Engineer: The target is an HTH asnC-type domain-containing protein.

Target sequence: MDKTDERLVAALRHDARASLSDLALQLNLSRTTVRARIERLIQRGDVLGFTVVLKEDVLRDPVRGLMMIGIEGRGTNRITRALQGLKEVRAVHSTNGRWDLIVELGTETLEELDQALAKIRMFEGVQTSETNLLLSTKKST

Starting binder: DEEEVIISASVDQNGIATVALLDENGNIDPLRYPVEKEGEFIRELRREFPDLDDEILDLMISFFEILVRDYLRQ

This is the structural model for those sequences.
């Protein structure tokens, strides 16, 4: 982990709500560079990396998920097209590393999210997956 | 004022569940448990977050159950 990655992790530990744009400005890096480094954190299973990606969702769905998918064989393009046809899917990202695709999910309810996960898991060629969930709600005091 | 509560939950490839509660200031207090110990995790949630609203706690439990179900489908 280089010095820039250390600065990124430190910034996220200080403010886990920091946006990708905030991090780029703080670290004097392009948004593209910051996104690539956050993607590496996600590949390692870092909770802070997941949180940044899910908070970038401009649709602001109350229930959000990040599903990482490993695909057997040559099915990546086919599965990407199938994913893009689902109403629950907000974005599909191709990646290099342990996972082939990162899928951003957004729904109104937990039941809808669960049903979307089940549908995606059933796609032919999906071998492994890990899912990260985010819920944003208000607490009255 | 109202506070925004963010609940993050994940299960890794080794079946270790992580549940984190992020407050408005971005503080993180993750709890990690193997999925096969779901009952122990649910009890531990109450001990770790004793002042948490029951509705928020129920949502955290629901997230965990969804992740366990998704993990077991593999």
């Amino acid at each position: 982990m280089d010095k820039t990655d250390e600065r990124l992790v430190a910034a996220l530990r200080h403010d886990a709500r920091a946006s990708l744009s905030d991090l780029a400005l703080q670290l004097n890096l392009s948004r593209t560079t910051v996104r690539a480094r956050i993607e590496r954190l996600i590949q390692r299973g870092d909770v802070l990396g997941f949180t940044v990606v899910l908070k970038e969702d401009v649709l602001r769905d109350p229930v959000r998920g990040l599903m990482m998918i490993g695909i057997e064989g040559r099915g990546t393009n086919r599965i990407t097209r199938a994913l893009q046809g689902l109403k629950e899917v907000r974005a599909v990202h191709s990646t290099n590393g342990r996972w082939d695709l990162i899928v951003e999910l957004g729904t109104e309810t937990l039941e809808e999210l669960d049903q979307a996960l089940a549908k995606i898991r059933m796609f032919e060629g999906v071998q492994t997956s890990e899912t990260n969930l985010l819920l944003s709600t208000k607490k009255s005091t | 004022d109202e506070e925004e509560v963010i609940i993050s939950a994940s299960v890794d490839q080794n079946g270790i569940a992580t549940v984190a509660l992020l407050d408005e200031n971005g503080n993180i207090d993750p709890l990690r448990y193997p999925v096969e110990k779901e009952g122990e995790f649910i009890r531990e949630l109450r001990r770790e977050f004793p002042d948490l609203d029951d509705e928020i706690l129920d949502l955290m439990i629901s997230f965990f159950e969804i992740l366990v179900r998704d993990y077991l489908r593999q």

Analyst: Every structure and effect on binding discussed here comes from computational prediction, not laboratory measurement.

Engineer: With L52E, in a binder loop, is predicted binding tightened or loosened?

Analyst: Tightened, by the look of it. Leu52 has no lasting contact with the target, whereas glutamate forms a salt bridge with target Lys139. That charge pairing probably helps, though new contacts also appear elsewhere, including a hydrogen bond from binder Ser8 to target Thr51. This variant becomes the reference.

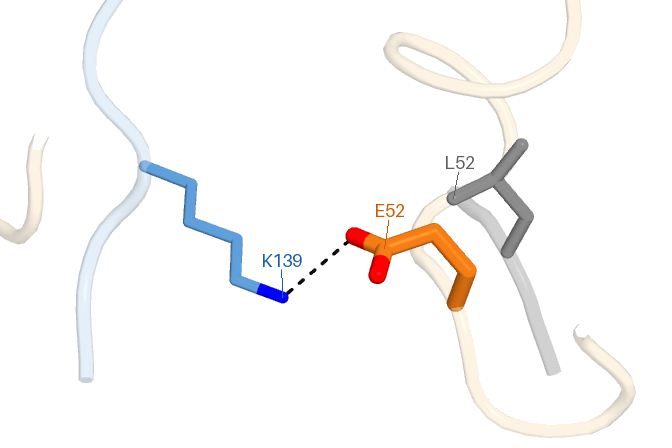
L52E beside target Lys139, with the old side chain gray, the new one orange and target residues blue. The close-ups each come from a single predicted structure, whose polar contacts are dashed; the text goes by what most predictions agree on, which may be fewer bonds.

Engineer: Does E52D, at the same position, tend to improve or spoil binding?

Analyst: It tends to spoil it in the prediction. Aspartate keeps the bridge to target Lys139, but binder Ser8, Ser10 and Gln13 lose contacts, although Gln13 gains a hydrogen bond to target Arg98. Perhaps the shorter side chain reaches the lysine only at a cost elsewhere. Glu52 stays.

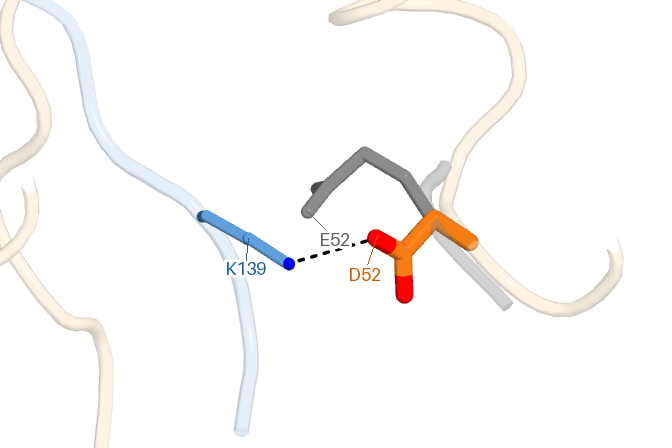
E52D beside target Lys139, with the old binder laid onto the new pose.

Engineer: Is N25L, in another binder loop, expected to enhance or reduce affinity?

Analyst: Expected to do neither. Asn25 only grazes target His14 and Asp15, and leucine finds no consistent partner, so little seems at stake. The reference is unchanged.

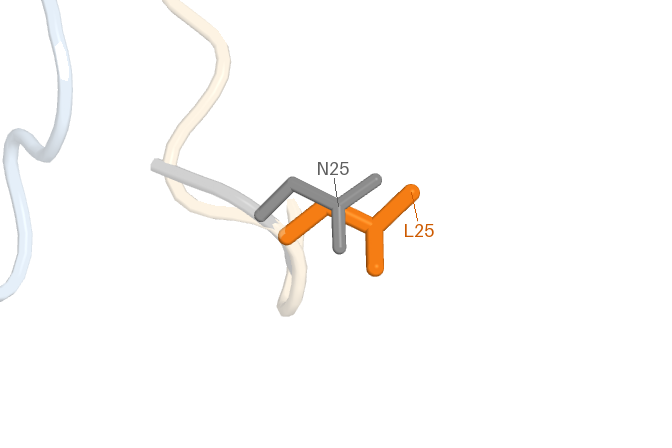
N25L, with no target residue close enough to draw.

Engineer: Does L67Y, in the binder's second helix, strengthen or weaken the modelled complex?

Analyst: It weakens it greatly. Leu67 rests against target Leu133. Tyrosine keeps that contact, touches Thr131 and Asn132, and hydrogen-bonds to the backbone of Thr131 and Leu133. Yet binder Ser8, Ser10 and Gln13 lose contacts. The bulky, polar ring may disturb the binder's first strand, which pairs with that same stretch of backbone. Leu67 stays.

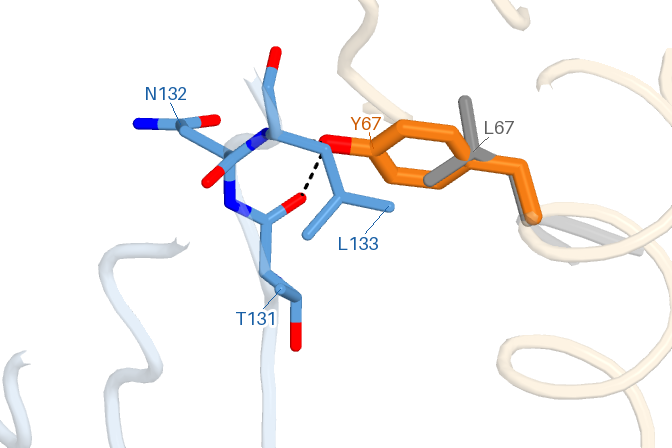
L67Y with target Thr131, Asn132 and Leu133, the old binder laid onto the new pose.

Engineer: Is predicted binding enhanced by I56K, in the same helix?

Analyst: No, sharply diminished. Ile56 only brushes target Thr137, yet with lysine the binder cannot be placed reliably. So light a contact hardly explains that. A positive charge near target Lys139 may be repelled, or the binder's own fold may suffer. Ile56 is kept.

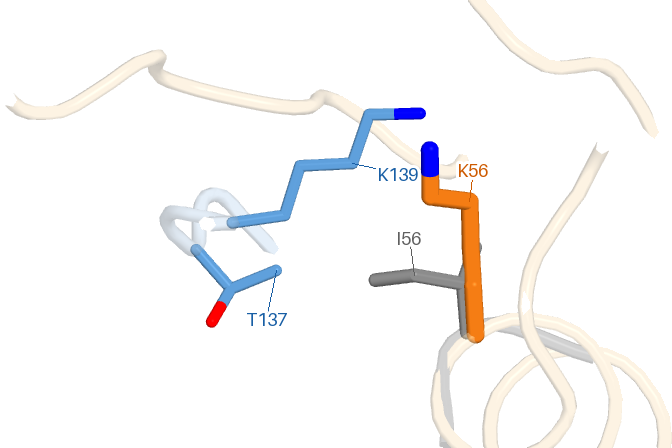
I56K near target Thr137 and Lys139, with the variant laid onto the earlier pose.

Engineer: With S8L, in the binder's first strand, is modelled binding tightened or loosened?

Analyst: Tightened, it appears. Serine's hydrogen bond to target Thr51 gives way to leucine lying against target Leu134. The binder shifts, bringing its Ile7 against target Leu135 while shedding some other contacts. Covering nonpolar surface seems worth more here than the hydrogen bond. This is the new reference.

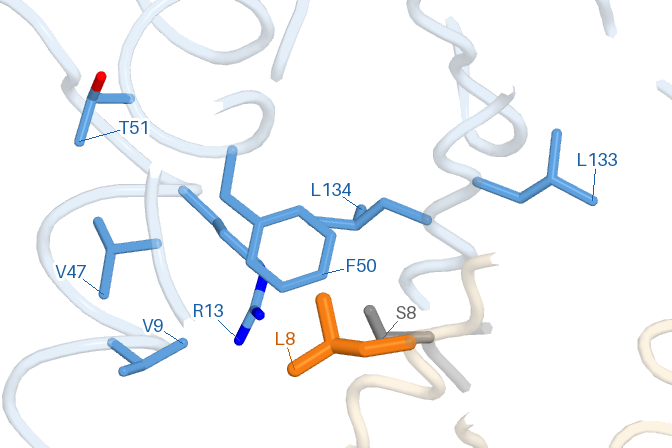
S8L among target residues including Phe50, Thr51 and Leu134.

Engineer: Does F63W, in the second helix, tend to improve or spoil binding?

Analyst: It is predicted to spoil it badly. Phe63 sits against a hydrophobic patch of target Leu110, Leu133, Leu134 and Leu135. With tryptophan, no dependable binding arrangement emerges, probably because the larger double ring does not fit. The edit is dropped.

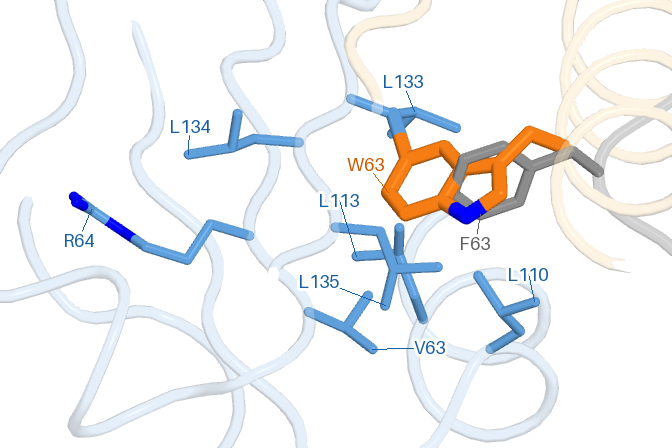
F63W among target residues including Leu110, Leu133, Leu134 and Leu135.

Engineer: Is L8E, back in the first strand, expected to enhance or reduce affinity?

Analyst: Expected to reduce it. Glutamate gives up the contact with target Leu134 and only skims Leu133. The binder moves, and its Leu67 leaves target Thr131. As with serine, a polar side chain seems to suit this spot less well, so Leu8 stays.

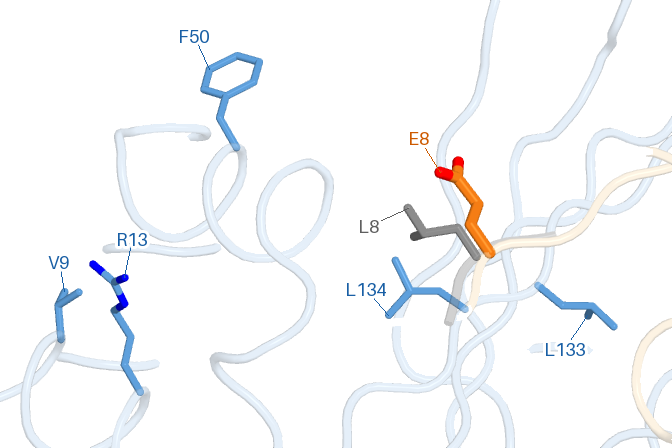
L8E near target Phe50, Leu133 and Leu134.

Engineer: Does Q13M, in the loop after that strand, strengthen or weaken the predicted complex?

Analyst: It does neither. Glutamine lies against target Trp99 and Glu130, methionine against Trp99 and Thr128. Both are long and flexible, and the trade looks even. The reference keeps Gln13.

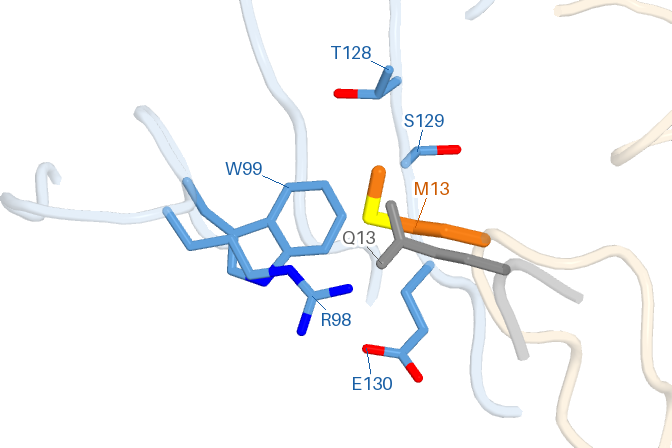
Q13M near target Trp99, Thr128 and Glu130.

Engineer: Is modelled binding enhanced by R69E, in the second helix?

Analyst: No, diminished. Arg69 forms a salt bridge with target Asp114, while glutamate holds no stable contact and the binder shifts. Reversing the charge probably turns attraction into repulsion, which new contacts from binder Val5 and Leu8 do not offset. Arg69 stays.

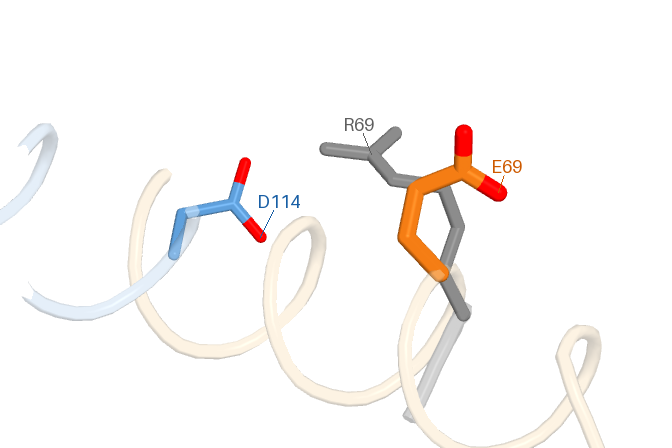
R69E beside target Asp114.

Engineer: With V5W, in the first strand, is predicted binding tightened or loosened?

Analyst: Much loosened, by the look of it. Like valine, tryptophan pairs its backbone with target Thr137 and touches Lys139. But the binder shifts, its Glu3 and Glu52 lose their hold on that lysine, and its Gln13 leaves target Trp99. The large ring plausibly crowds the lysine's surroundings. Val5 is kept.

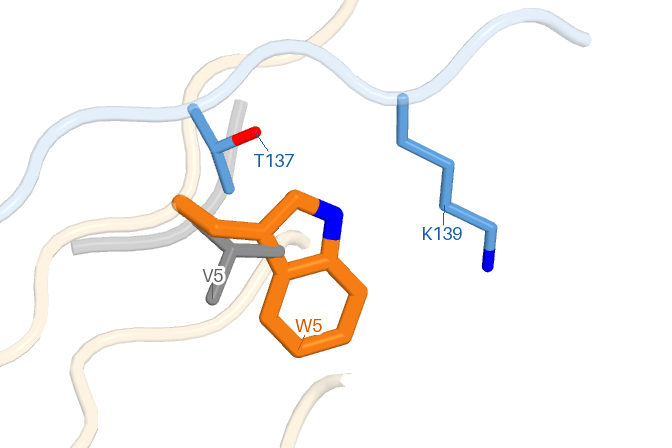
V5W with target Thr137 and Lys139, the old binder laid onto the new pose.

Engineer: Does I28V, in the binder's third strand, tend to improve or spoil binding?

Analyst: It seems to do neither in the prediction. Neither side chain contacts the target consistently. The binder repositions and its Leu8 reaches target Phe50, with no clear benefit. The reference stands.

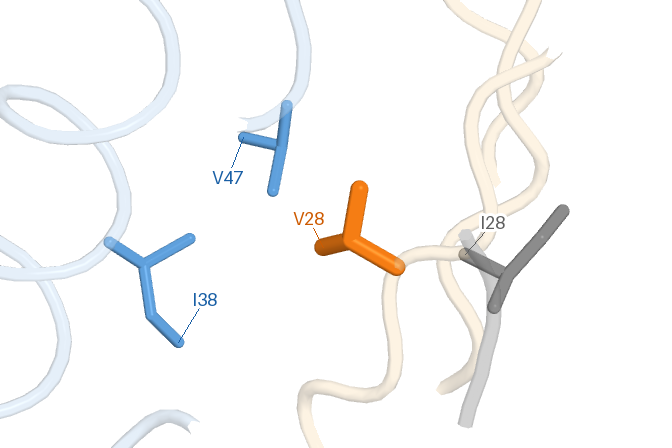
I28V with target Ile38 and Val47, the old binder laid onto the new pose.

Engineer: Is V11I, in the first strand, expected to enhance or reduce affinity?

Analyst: Expected to do neither. Both residues hydrogen-bond backbone to backbone with target Thr131, and isoleucine also leans against it. The shared backbone pairing is probably what matters. Val11 stays.

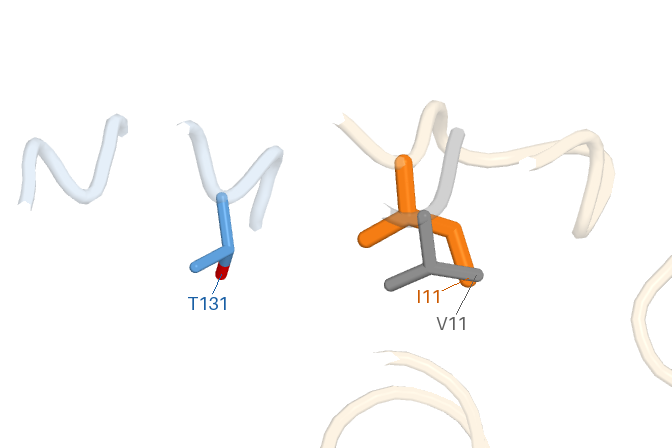
V11I beside target Thr131.

Engineer: Does F63M, in the second helix, strengthen or weaken the modelled complex?

Analyst: It strengthens it. Methionine meets the same target leucines as phenylalanine, while the binder shifts and its Ile7 loses contact with target Leu135. The contacts alone do not explain the gain. Given the tryptophan result, a slimmer, flexible side chain may fit this patch better than a rigid ring. This becomes the reference.

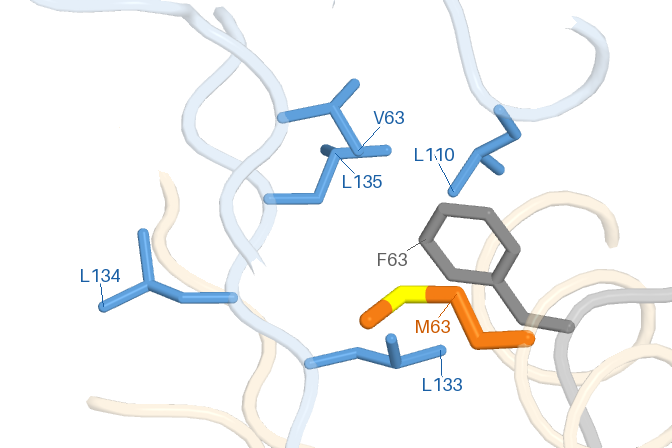
F63M with target Val63, Leu110, Leu133, Leu134 and Leu135.

Engineer: Is predicted binding enhanced by D1G, at the binder's N-terminus?

Analyst: No, essentially unaltered. Aspartate bonds to target Thr141 through its backbone, and glycine keeps that link while adding further backbone hydrogen bonding. The side chain seems dispensable, but the reference retains Asp1.

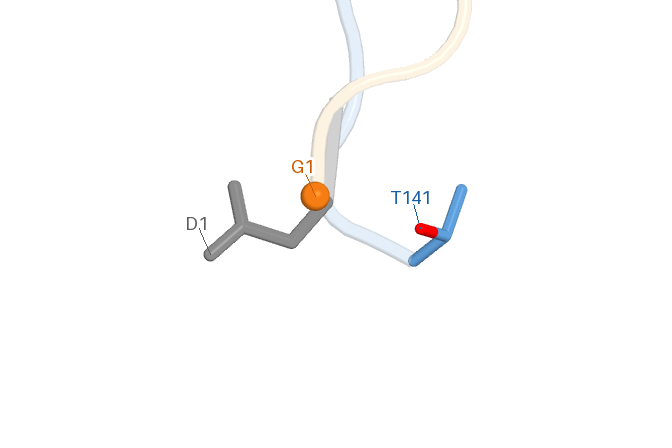
D1G beside target Thr141, with the old binder laid onto the new pose.

Engineer: With I6E, in the first strand, is modelled binding tightened or loosened?

Analyst: Seemingly neither. Isoleucine's contact with target Leu134 is exchanged for salt bridges to target Arg17 and Lys55 and contact with Ser136. Meanwhile, binder Glu4 loses its hydrogen bond to Ser136, and binder Ile56 leaves target Lys139. Gains and losses may cancel, and Ile6 stays.

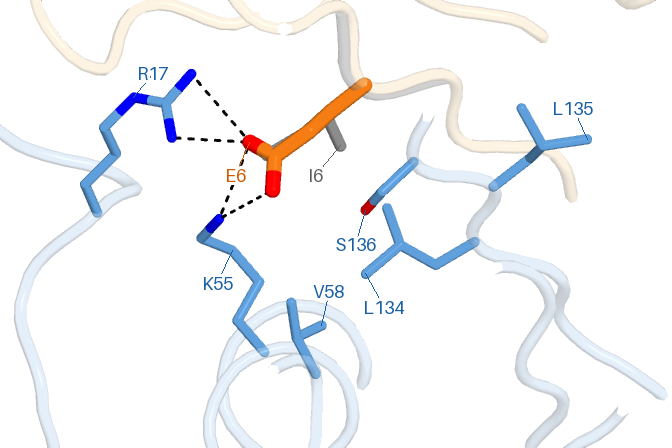
I6E among target residues including Arg17, Lys55, Leu134 and Ser136, with the old binder laid onto the new pose.

Engineer: Which design is best overall?

Analyst: The one carrying L52E, S8L and F63M. It is predicted to bind far better than the starting design, with a confidently modelled interface.

Final binder: DEEEVIILASVDQNGIATVALLDENGNIDPLRYPVEKEGEFIRELRREFPDEDDEILDLMISMFEILVRDYLRQ

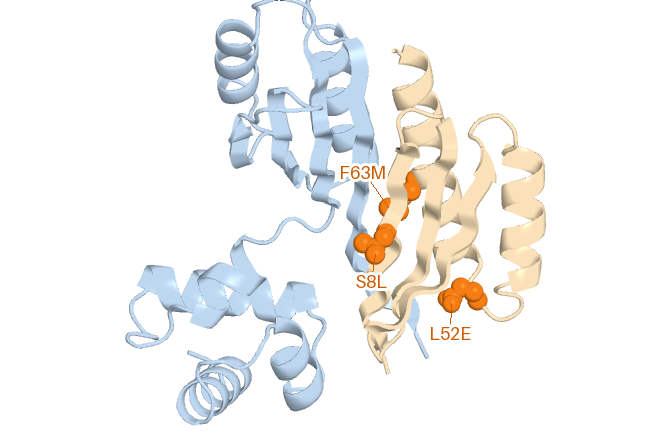
The whole final complex, with the target pale blue, the binder pale orange and side chains that differ from the start as orange spheres.

Engineer: What does this target want from a binder?

Analyst: The predictions favor a binder strand that pairs its backbone with target Thr131 through Thr141, keeping compact Val5 beside target Lys139 and hydrophobic Leu8 against target Leu134. Alongside it, they favor a helix that covers target Leu110, Leu133 and Leu135 with nonpolar side chains, notably flexible Met63 and moderately sized Leu67.

Around that core, they favor complementary charges: binder Glu52 for target Lys139, Arg69 and Arg73 for target Asp114, and Asp70 for target Arg121, though the roles of Asp70 and Arg73 rest on contacts alone. Binder positions 1, 6, 11, 13, 25 and 28 tolerate the edits tried.

The predictions argue against tryptophan at binder positions 5 and 63, tyrosine at 67, lysine at 56, glutamate at 8 or 69, and shortening Glu52 to aspartate. An extra hydrogen bond or salt bridge is no sure gain when it costs contacts elsewhere.